Substitutions in a minibinder against the phenylalanine--tRNA ligase beta subunit

The target is the phenylalanine--tRNA ligase beta subunit from Gammaproteobacteria.

Target sequence: MQKFGIKGKPIVCEILASAIAERPVTQAGEISKFPANNRDIAVVVDESVPAGEVLEACRKAGGNKLVAVNLFDVYRGSNLESGKKSLAISLTVQDNEKTLEENEINAVIQAVLAELATRFNAVLRD

Starting binder sequence: MIVYFPSDVDVERVMRLVREYVPVRISVELLPDGGFRFTFEDASEEDREIILEIIRDNFGNFHN

In silico complex, binder last:
Amino acid sequence: MQKFGIKGKPIVCEILASAIAERPVTQAGEISKFPANNRDIAVVVDESVPAGEVLEACRKAGGNKLVAVNLFDVYRGSNLESGKKSLAISLTVQDNEKTLEENEINAVIQAVLAELATRFNAVLRD
Amino acid sequence: MIVYFPSDVDVERVMRLVREYVPVRISVELLPDGGFRFTFEDASEEDREIILEIIRDNFGNFHN
């Protein structure tokens, strides 16, 4: 019988309240920020795929215009094939030098979806 | 309420464990350094204490 060690190492987490307070450093006077564009996607992946890896893949594929990646739901409802889960991800697209056109925003989203399909066999759930 | 986790945290386990006890909306942002920022939206003071206890009990000790 193999030993039962579900977690061989404790997970160490720090709550950094001071780091939170230090992030909102004064941003007075800078108005060059152009509109941020938010698009939500839902992708179906195998249960074994860690959501954190999916988020990192989004960041990498979206490049400099992808300024935020947020996971806001994990769905395991009856409409999904056994062993699958759906990740609802908010993608925030912005360029510091111009207002992005719709086709430019869509190009970032499609790059993300293509990467997720390649790396995780992710399928868009709509 | 905002809680930061290192890049190796099991994001889904945090979400699942908290949602088992508290009906709070959770969003998780991937940070530039690879860590994660969890936002527990509209959490009451009571809910925040419950969430912190869950995190402490399941993800190790914290210090400020």

Every structure and effect on binding described here is a computed estimate, not a measurement.

The first variant has histidine in place of the binder's Glu12, and binding probably deteriorates sharply. From the first helix, the glutamate forms salt bridges with target Arg76 and Lys85, hydrogen-bonds to the backbone of Ala51, and packs against Ala51 and Lys85. With histidine, the model cannot place the binder reliably. Losing the negative charge is a plausible cause, even though the target's acidic Glu47 lies nearby. The starting design remains the reference, the best design so far.

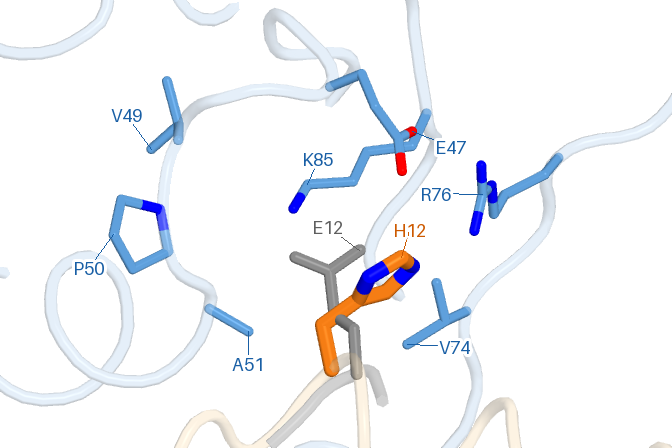
Histidine in place of Glu12 near target Ala51, Arg76 and Lys85, with the old side chain gray, the new one orange and target residues blue. Here and below, any dashes link polar atoms that lie close in one sampled model; the text counts only contacts that most of the models share.

Threonine in place of Ile2, methionine in place of Phe5 and lysine in place of Arg13 are together predicted to be neutral for binding. Ile2 only grazes target Ile20, and the other positions make no lasting contact before or after, so there seems little to lose. The reference is unchanged.

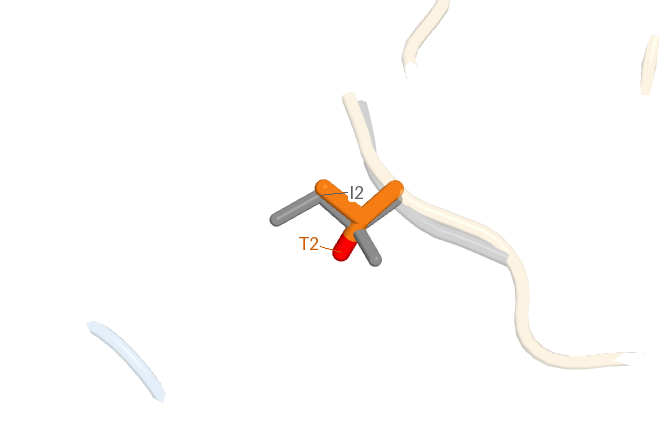
Threonine in place of Ile2, with the old binder overlaid on the new pose and no target residue near enough to draw.

Lysine in place of Arg16 is expected to be binding-neutral. The arginine sits near the like charge of target Arg76, while the lysine has no persistent partner. Easing that possible repulsion brings no evident benefit, and arginine stays.

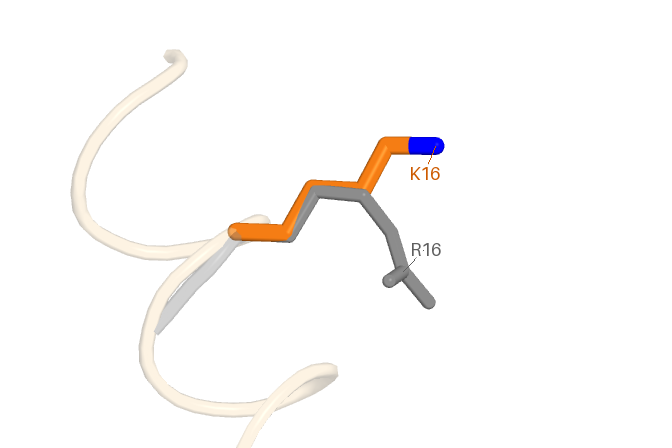
Lysine in place of Arg16, with the old binder overlaid on the new pose and no target residue near enough to draw.

When tryptophan in place of Val3, methionine in place of Leu30 and phenylalanine in place of Leu31 enter the reference, predicted binding is weakened. Leu30, on the binder's second strand, packs against Leu55, Glu56 and Arg59 of a target helix and pairs its backbone with target Val69. Methionine loses that pairing and the packing on Arg59, though its backbone now hydrogen-bonds to Arg59. Position 31 loses its own backbone bond to that arginine, and position 3 stays out of contact. A disturbed strand may be responsible, and the variant is dropped.

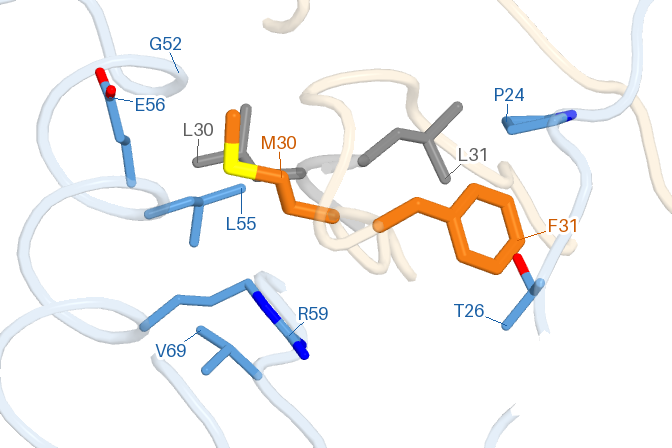
Methionine in place of Leu30 and phenylalanine in place of Leu31, near target Leu55, Glu56, Arg59 and Val69.

With glutamate in place of Arg19, alanine in place of Glu29 and tyrosine in place of Leu31, binding probably deteriorates. Alanine is too short to reproduce the packing of Glu29 on target Asn70, and position 31 no longer bonds to target Arg59. Position 19 loses a faint touch on target Asp73, and the binder's Leu30 slips off target Leu55. The blame cannot be assigned to one substitution, and none is kept.

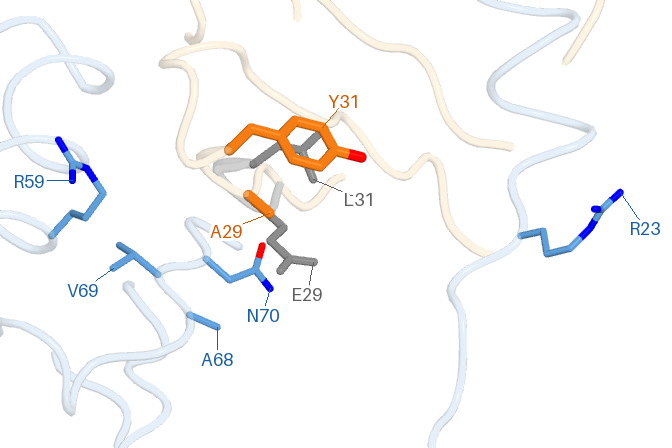
Alanine in place of Glu29 and tyrosine in place of Leu31, near target Arg59, Val69 and Asn70.

For binding to the target, asparagine in place of Ser27 is predicted to be beneficial. The serine, on the second strand, only brushes target Asn70, Leu71 and Phe72. Asparagine packs against Asn70 and hydrogen-bonds to it, presumably because its longer side chain brings an amide within reach. This variant becomes the reference.

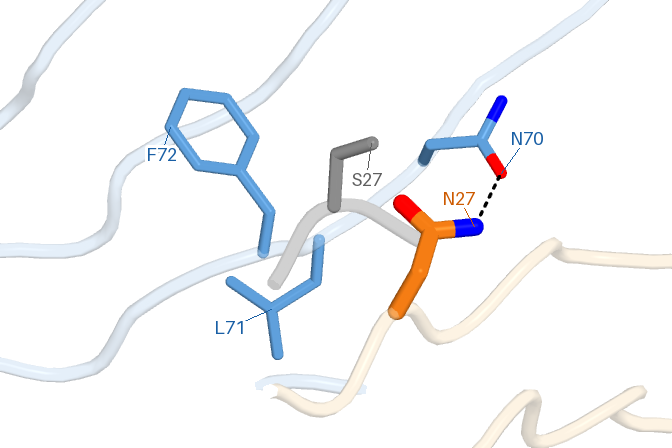
Asparagine in place of Ser27, beside target Asn70, Leu71 and Phe72.

Alanine in place of Val28 is binding-neutral in the prediction. The backbone hydrogen bond to target Leu71 survives, since it needs no particular side chain. As the pose shifts, the binder's Met15 moves from target Val74 onto Leu71 and Phe72, and its Arg19 bonds to the Phe72 backbone, while its Asn27 lets go of Asn70. These gains and losses may cancel. The reference keeps valine.

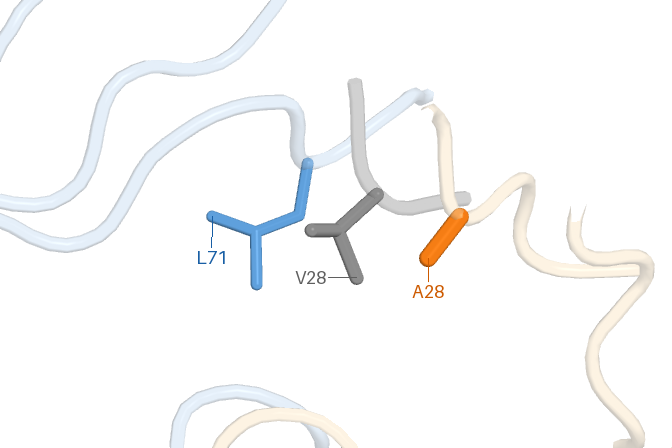
Alanine in place of Val28, beside target Leu71.

When threonine in place of Ile26, phenylalanine in place of Leu31 and glycine in place of Glu49 are introduced, modelled binding is greatly weakened. Position 26 still skims target Leu71 and Phe72, and Met15 gains packing on Leu71. However, binder positions 31 and 32 lose their backbone bonds to target Arg59, and Asn27 loses its bond to target Asn70. Position 49 is out of contact, but glycine could destabilize the binder's second helix. The reference stands.

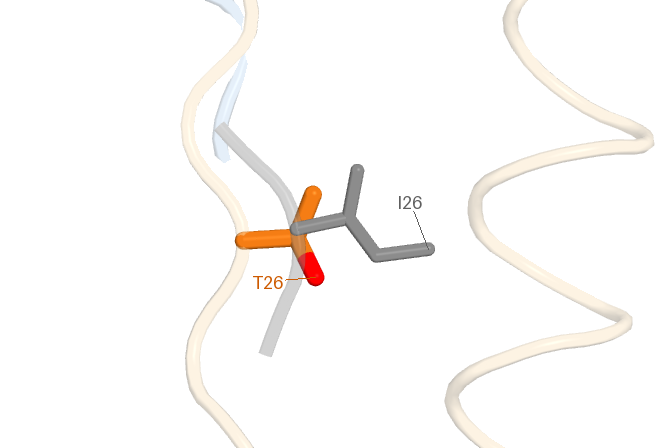
Threonine in place of Ile26, with no target residue near enough to draw.

With phenylalanine in place of Asn27, arginine in place of Leu31 and arginine in place of Glu53, binding probably deteriorates sharply. The new ring packs on target Phe72 but cannot supply the hydrogen bond to Asn70. Binder positions 31 and 32 release target Arg59, perhaps through charge repulsion, and Leu30 unpairs from target Val69. Position 53 makes no contact. New contacts from the binder's Met15 and Arg19 apparently cannot compensate, and the variant is discarded.

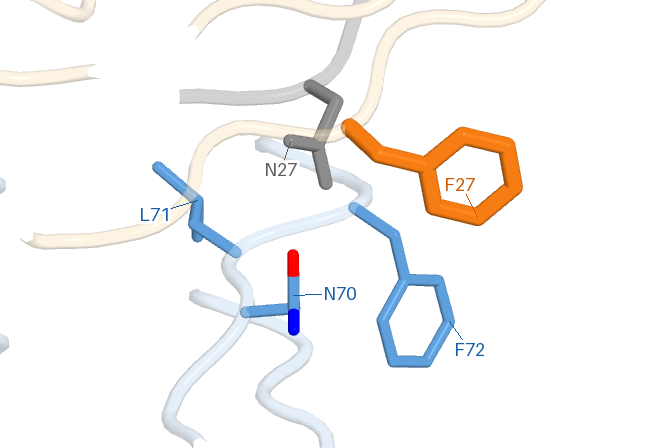
Phenylalanine in place of Asn27, beside target Asn70, Leu71 and Phe72.

Glutamine in place of Glu49 is computed to be neutral for binding. Neither side chain steadily engages the target from the second helix, which suggests that this charge matters little. Glutamate is retained.

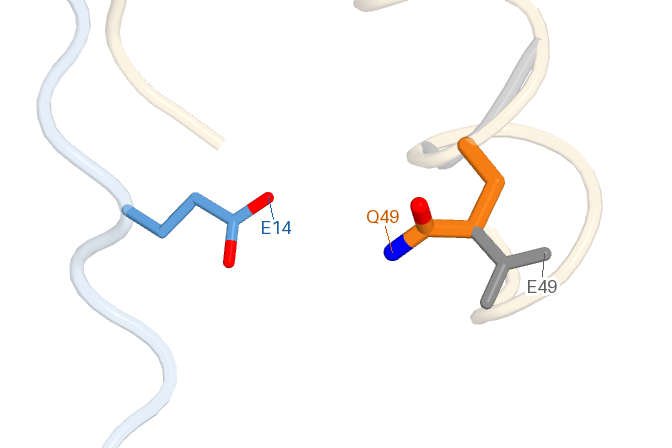
Glutamine in place of Glu49 near target Glu14, with the old binder overlaid on the new pose.

Glutamine in place of Glu12, isoleucine in place of Glu49 and glutamine in place of His63 add up to a predicted loss for binding. Gln12 keeps the packing and the bond to the target Ala51 backbone, but a neutral hydrogen bond to Lys85 replaces the salt bridges. The other substituted positions touch the target lightly or not at all, while the binder's Val3 and Met15 gain packing. The missing charge is the likeliest explanation, though it is not isolated here. The reference stays.

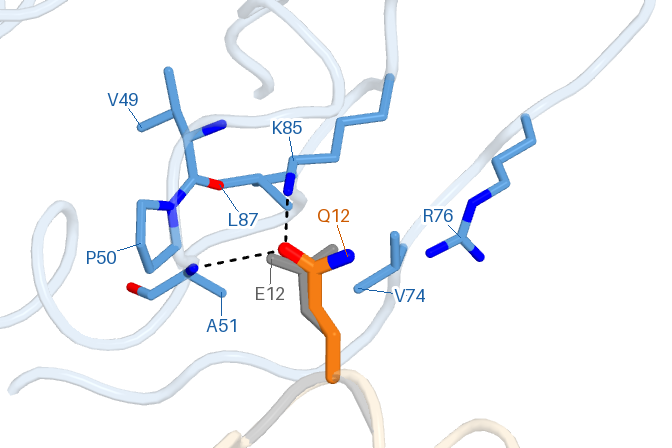
Glutamine in place of Glu12 near target Ala51, Arg76 and Lys85, with the old binder overlaid on the new pose.

When tryptophan in place of Glu12 is the only substitution, predicted binding is weakened. The large ring packs against target Val74, Arg76, Lys85 and Leu87, and the binder's Val11 and Met15 settle onto target Ala51 and Leu71. Yet the salt bridges and the hydrogen bond to Ala51 are gone. Extra packing seems a poor exchange for these polar interactions, so Glu12 remains.

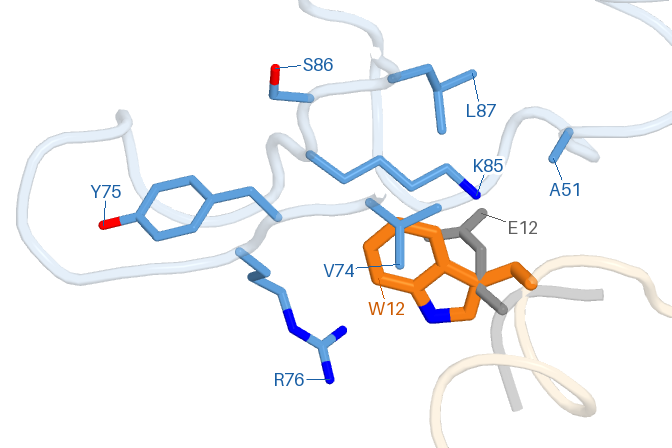
Tryptophan in place of Glu12, among target Val74, Arg76, Lys85 and Leu87.

For the variant with leucine in place of Val28, isoleucine in place of Phe36 and asparagine in place of Asp57, binding probably deteriorates severely. In the reference, Val28 pairs with target Leu71, Phe36 rests on target Gly52 and Leu55, and Asp57 makes no contact. The variant yields no trustworthy pose, so its contacts cannot explain the result, and it is set aside.

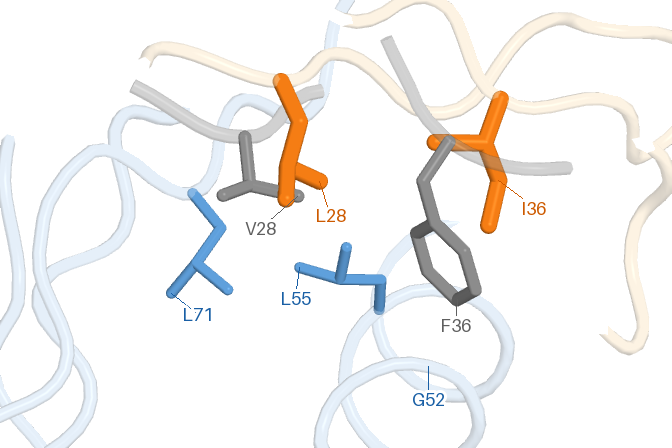
Leucine in place of Val28 and isoleucine in place of Phe36, near target Gly52, Leu55 and Leu71.

Methionine in place of Phe36 is predicted to be detrimental to binding. From the third strand, methionine still reaches target Leu55 but no longer covers Gly52, and the binder's Leu31 and Pro32 lose their bonds to target Arg59. A rigid ring may support the neighbouring strand and loop better than a flexible chain does. Phenylalanine is kept.

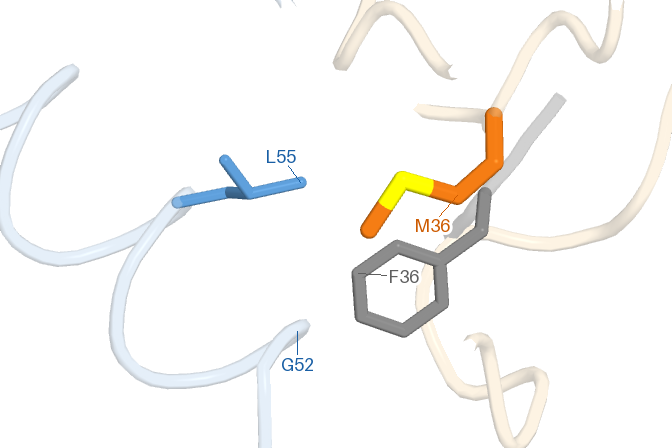
Methionine in place of Phe36, beside target Gly52 and Leu55.

Tyrosine in place of Glu29, tyrosine in place of Leu30 and glutamate in place of Pro32 are expected to be a loss for binding. Both tyrosines preserve their predecessors' contacts, and Glu32 forms a salt bridge with target Arg59. The binder's Met15 and Val28 also gain contacts, but the backbone bonds from positions 31 and 32 to Arg59 disappear. That loss may outweigh the gains, although the contacts give no clear answer. The reference is unchanged.

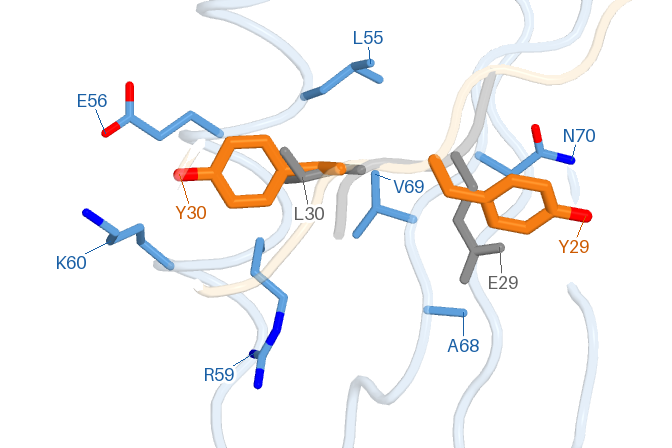
Tyrosines in place of Glu29 and Leu30, near target Leu55, Glu56, Arg59 and Asn70.

When isoleucine in place of Val11, phenylalanine in place of Met15 and alanine in place of Val28 are introduced, predicted binding is improved. Val11 hardly reaches target Leu71, whereas isoleucine packs on both Ala51 and Leu71. Phe15 lies against target Leu71 and Phe72, where methionine lay against Val74. Ala28 keeps the backbone pairing, and the binder's Phe36 leaves target Gly52 and Leu55. Alanine alone is neutral, but here it may make room for the larger hydrophobic side chains. All three substitutions enter the new reference.

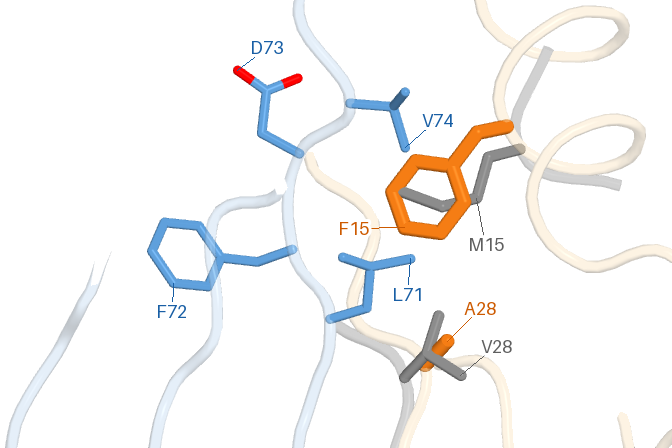
Phenylalanine in place of Met15 and alanine in place of Val28, near target Leu71, Phe72 and Val74.

With arginine in place of Tyr4, asparagine in place of Ile11 and phenylalanine in place of Ile26, binding probably deteriorates sharply. Polar Asn11 only grazes the hydrophobic patch at target Ala51 and Leu71 that isoleucine covers. Positions 4 and 26 remain marginal, and the shifted pose brings the binder's Arg16 near the like charge of target Arg76. Lost packing at position 11 is a plausible contributor, and the reference stands.

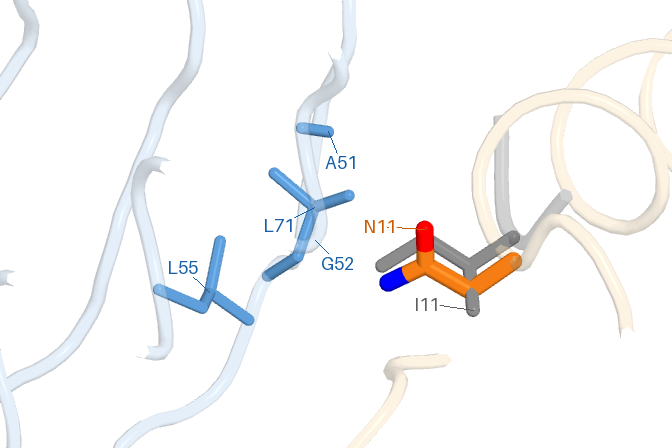
Asparagine in place of Ile11 near target Ala51, Gly52, Leu55 and Leu71, with the old binder overlaid on the new pose.

Alanine in place of Ser7, isoleucine in place of Val24 and lysine in place of Pro32 are predicted to be neutral for binding. All lie in loops, and positions 7 and 24 have no stable target partner. Lys32 preserves the backbone bond to target Arg59, so proline does not appear essential for it. These substitutions are not carried forward.

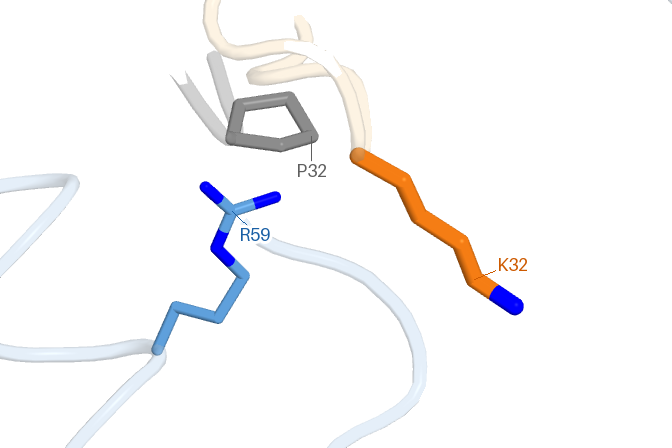
Lysine in place of Pro32, beside target Arg59.

Leucine in place of Phe15 is a predicted loss for binding. The ring packs on target Leu71 and Phe72, whereas leucine makes only glancing contact with Leu71, and the binder's Arg16 drifts toward target Arg76. Hydrophobicity alone seems insufficient without the reach to cover this patch. Phe15 stays.

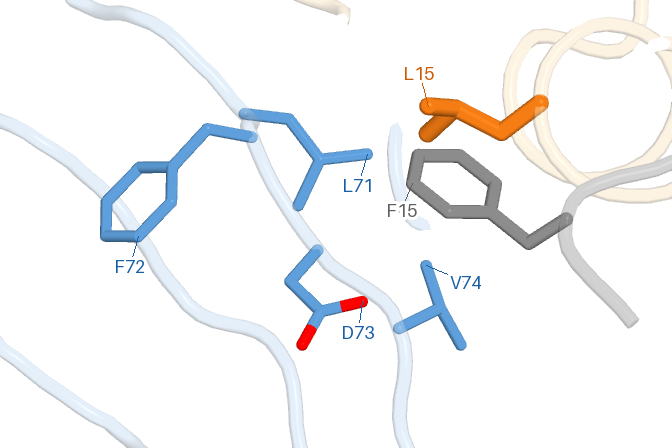
Leucine in place of Phe15, near target Leu71 and Phe72.

The best design overall therefore carries Ile11, Phe15, Asn27 and Ala28. It has a confidently modelled interface and is predicted to bind far better than the starting design.

Final binder sequence: MIVYFPSDVDIERVFRLVREYVPVRINAELLPDGGFRFTFEDASEEDREIILEIIRDNFGNFHN

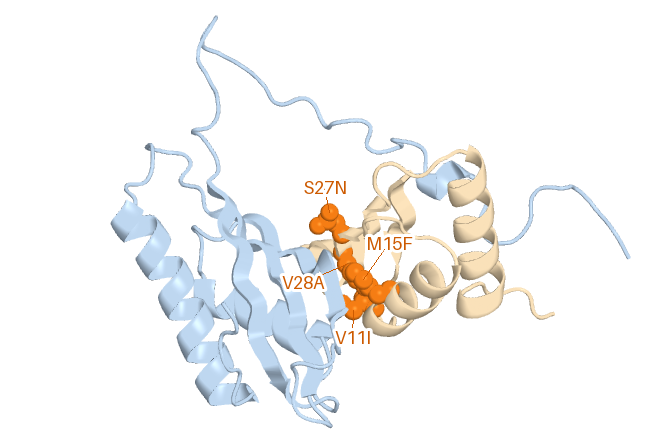
The final complex, with the target pale blue, the binder pale orange and the side chains that differ from the start as orange spheres.

Against this target, the predictions favor a binder that lays a strand along target Val69 to Leu71 and covers the adjoining hydrophobic surface with a helix. On that helix, they favor isoleucine at position 11 against target Ala51 and Leu71, an aromatic ring at 15 against Leu71 and Phe72, and glutamate at 12 to meet Lys85 and the Ala51 backbone.

On the strand, they favor a small residue at 28 alongside Ile11 and Phe15, a side chain at 29 long enough to pack on target Asn70, and leucine at 30 against the target helix. The backbone at 31 and 32 is best kept within bonding reach of target Arg59. Asn27 and Phe36 are each preferred in single substitutions, although neither is among the main contacts of the final model.

The predictions disfavor removing the charge at position 12 or shortening the side chain at 15. Every variant that replaces Leu31 or makes position 11 polar also fares worse, though always alongside other substitutions. Changes away from the interface bring no predicted gain.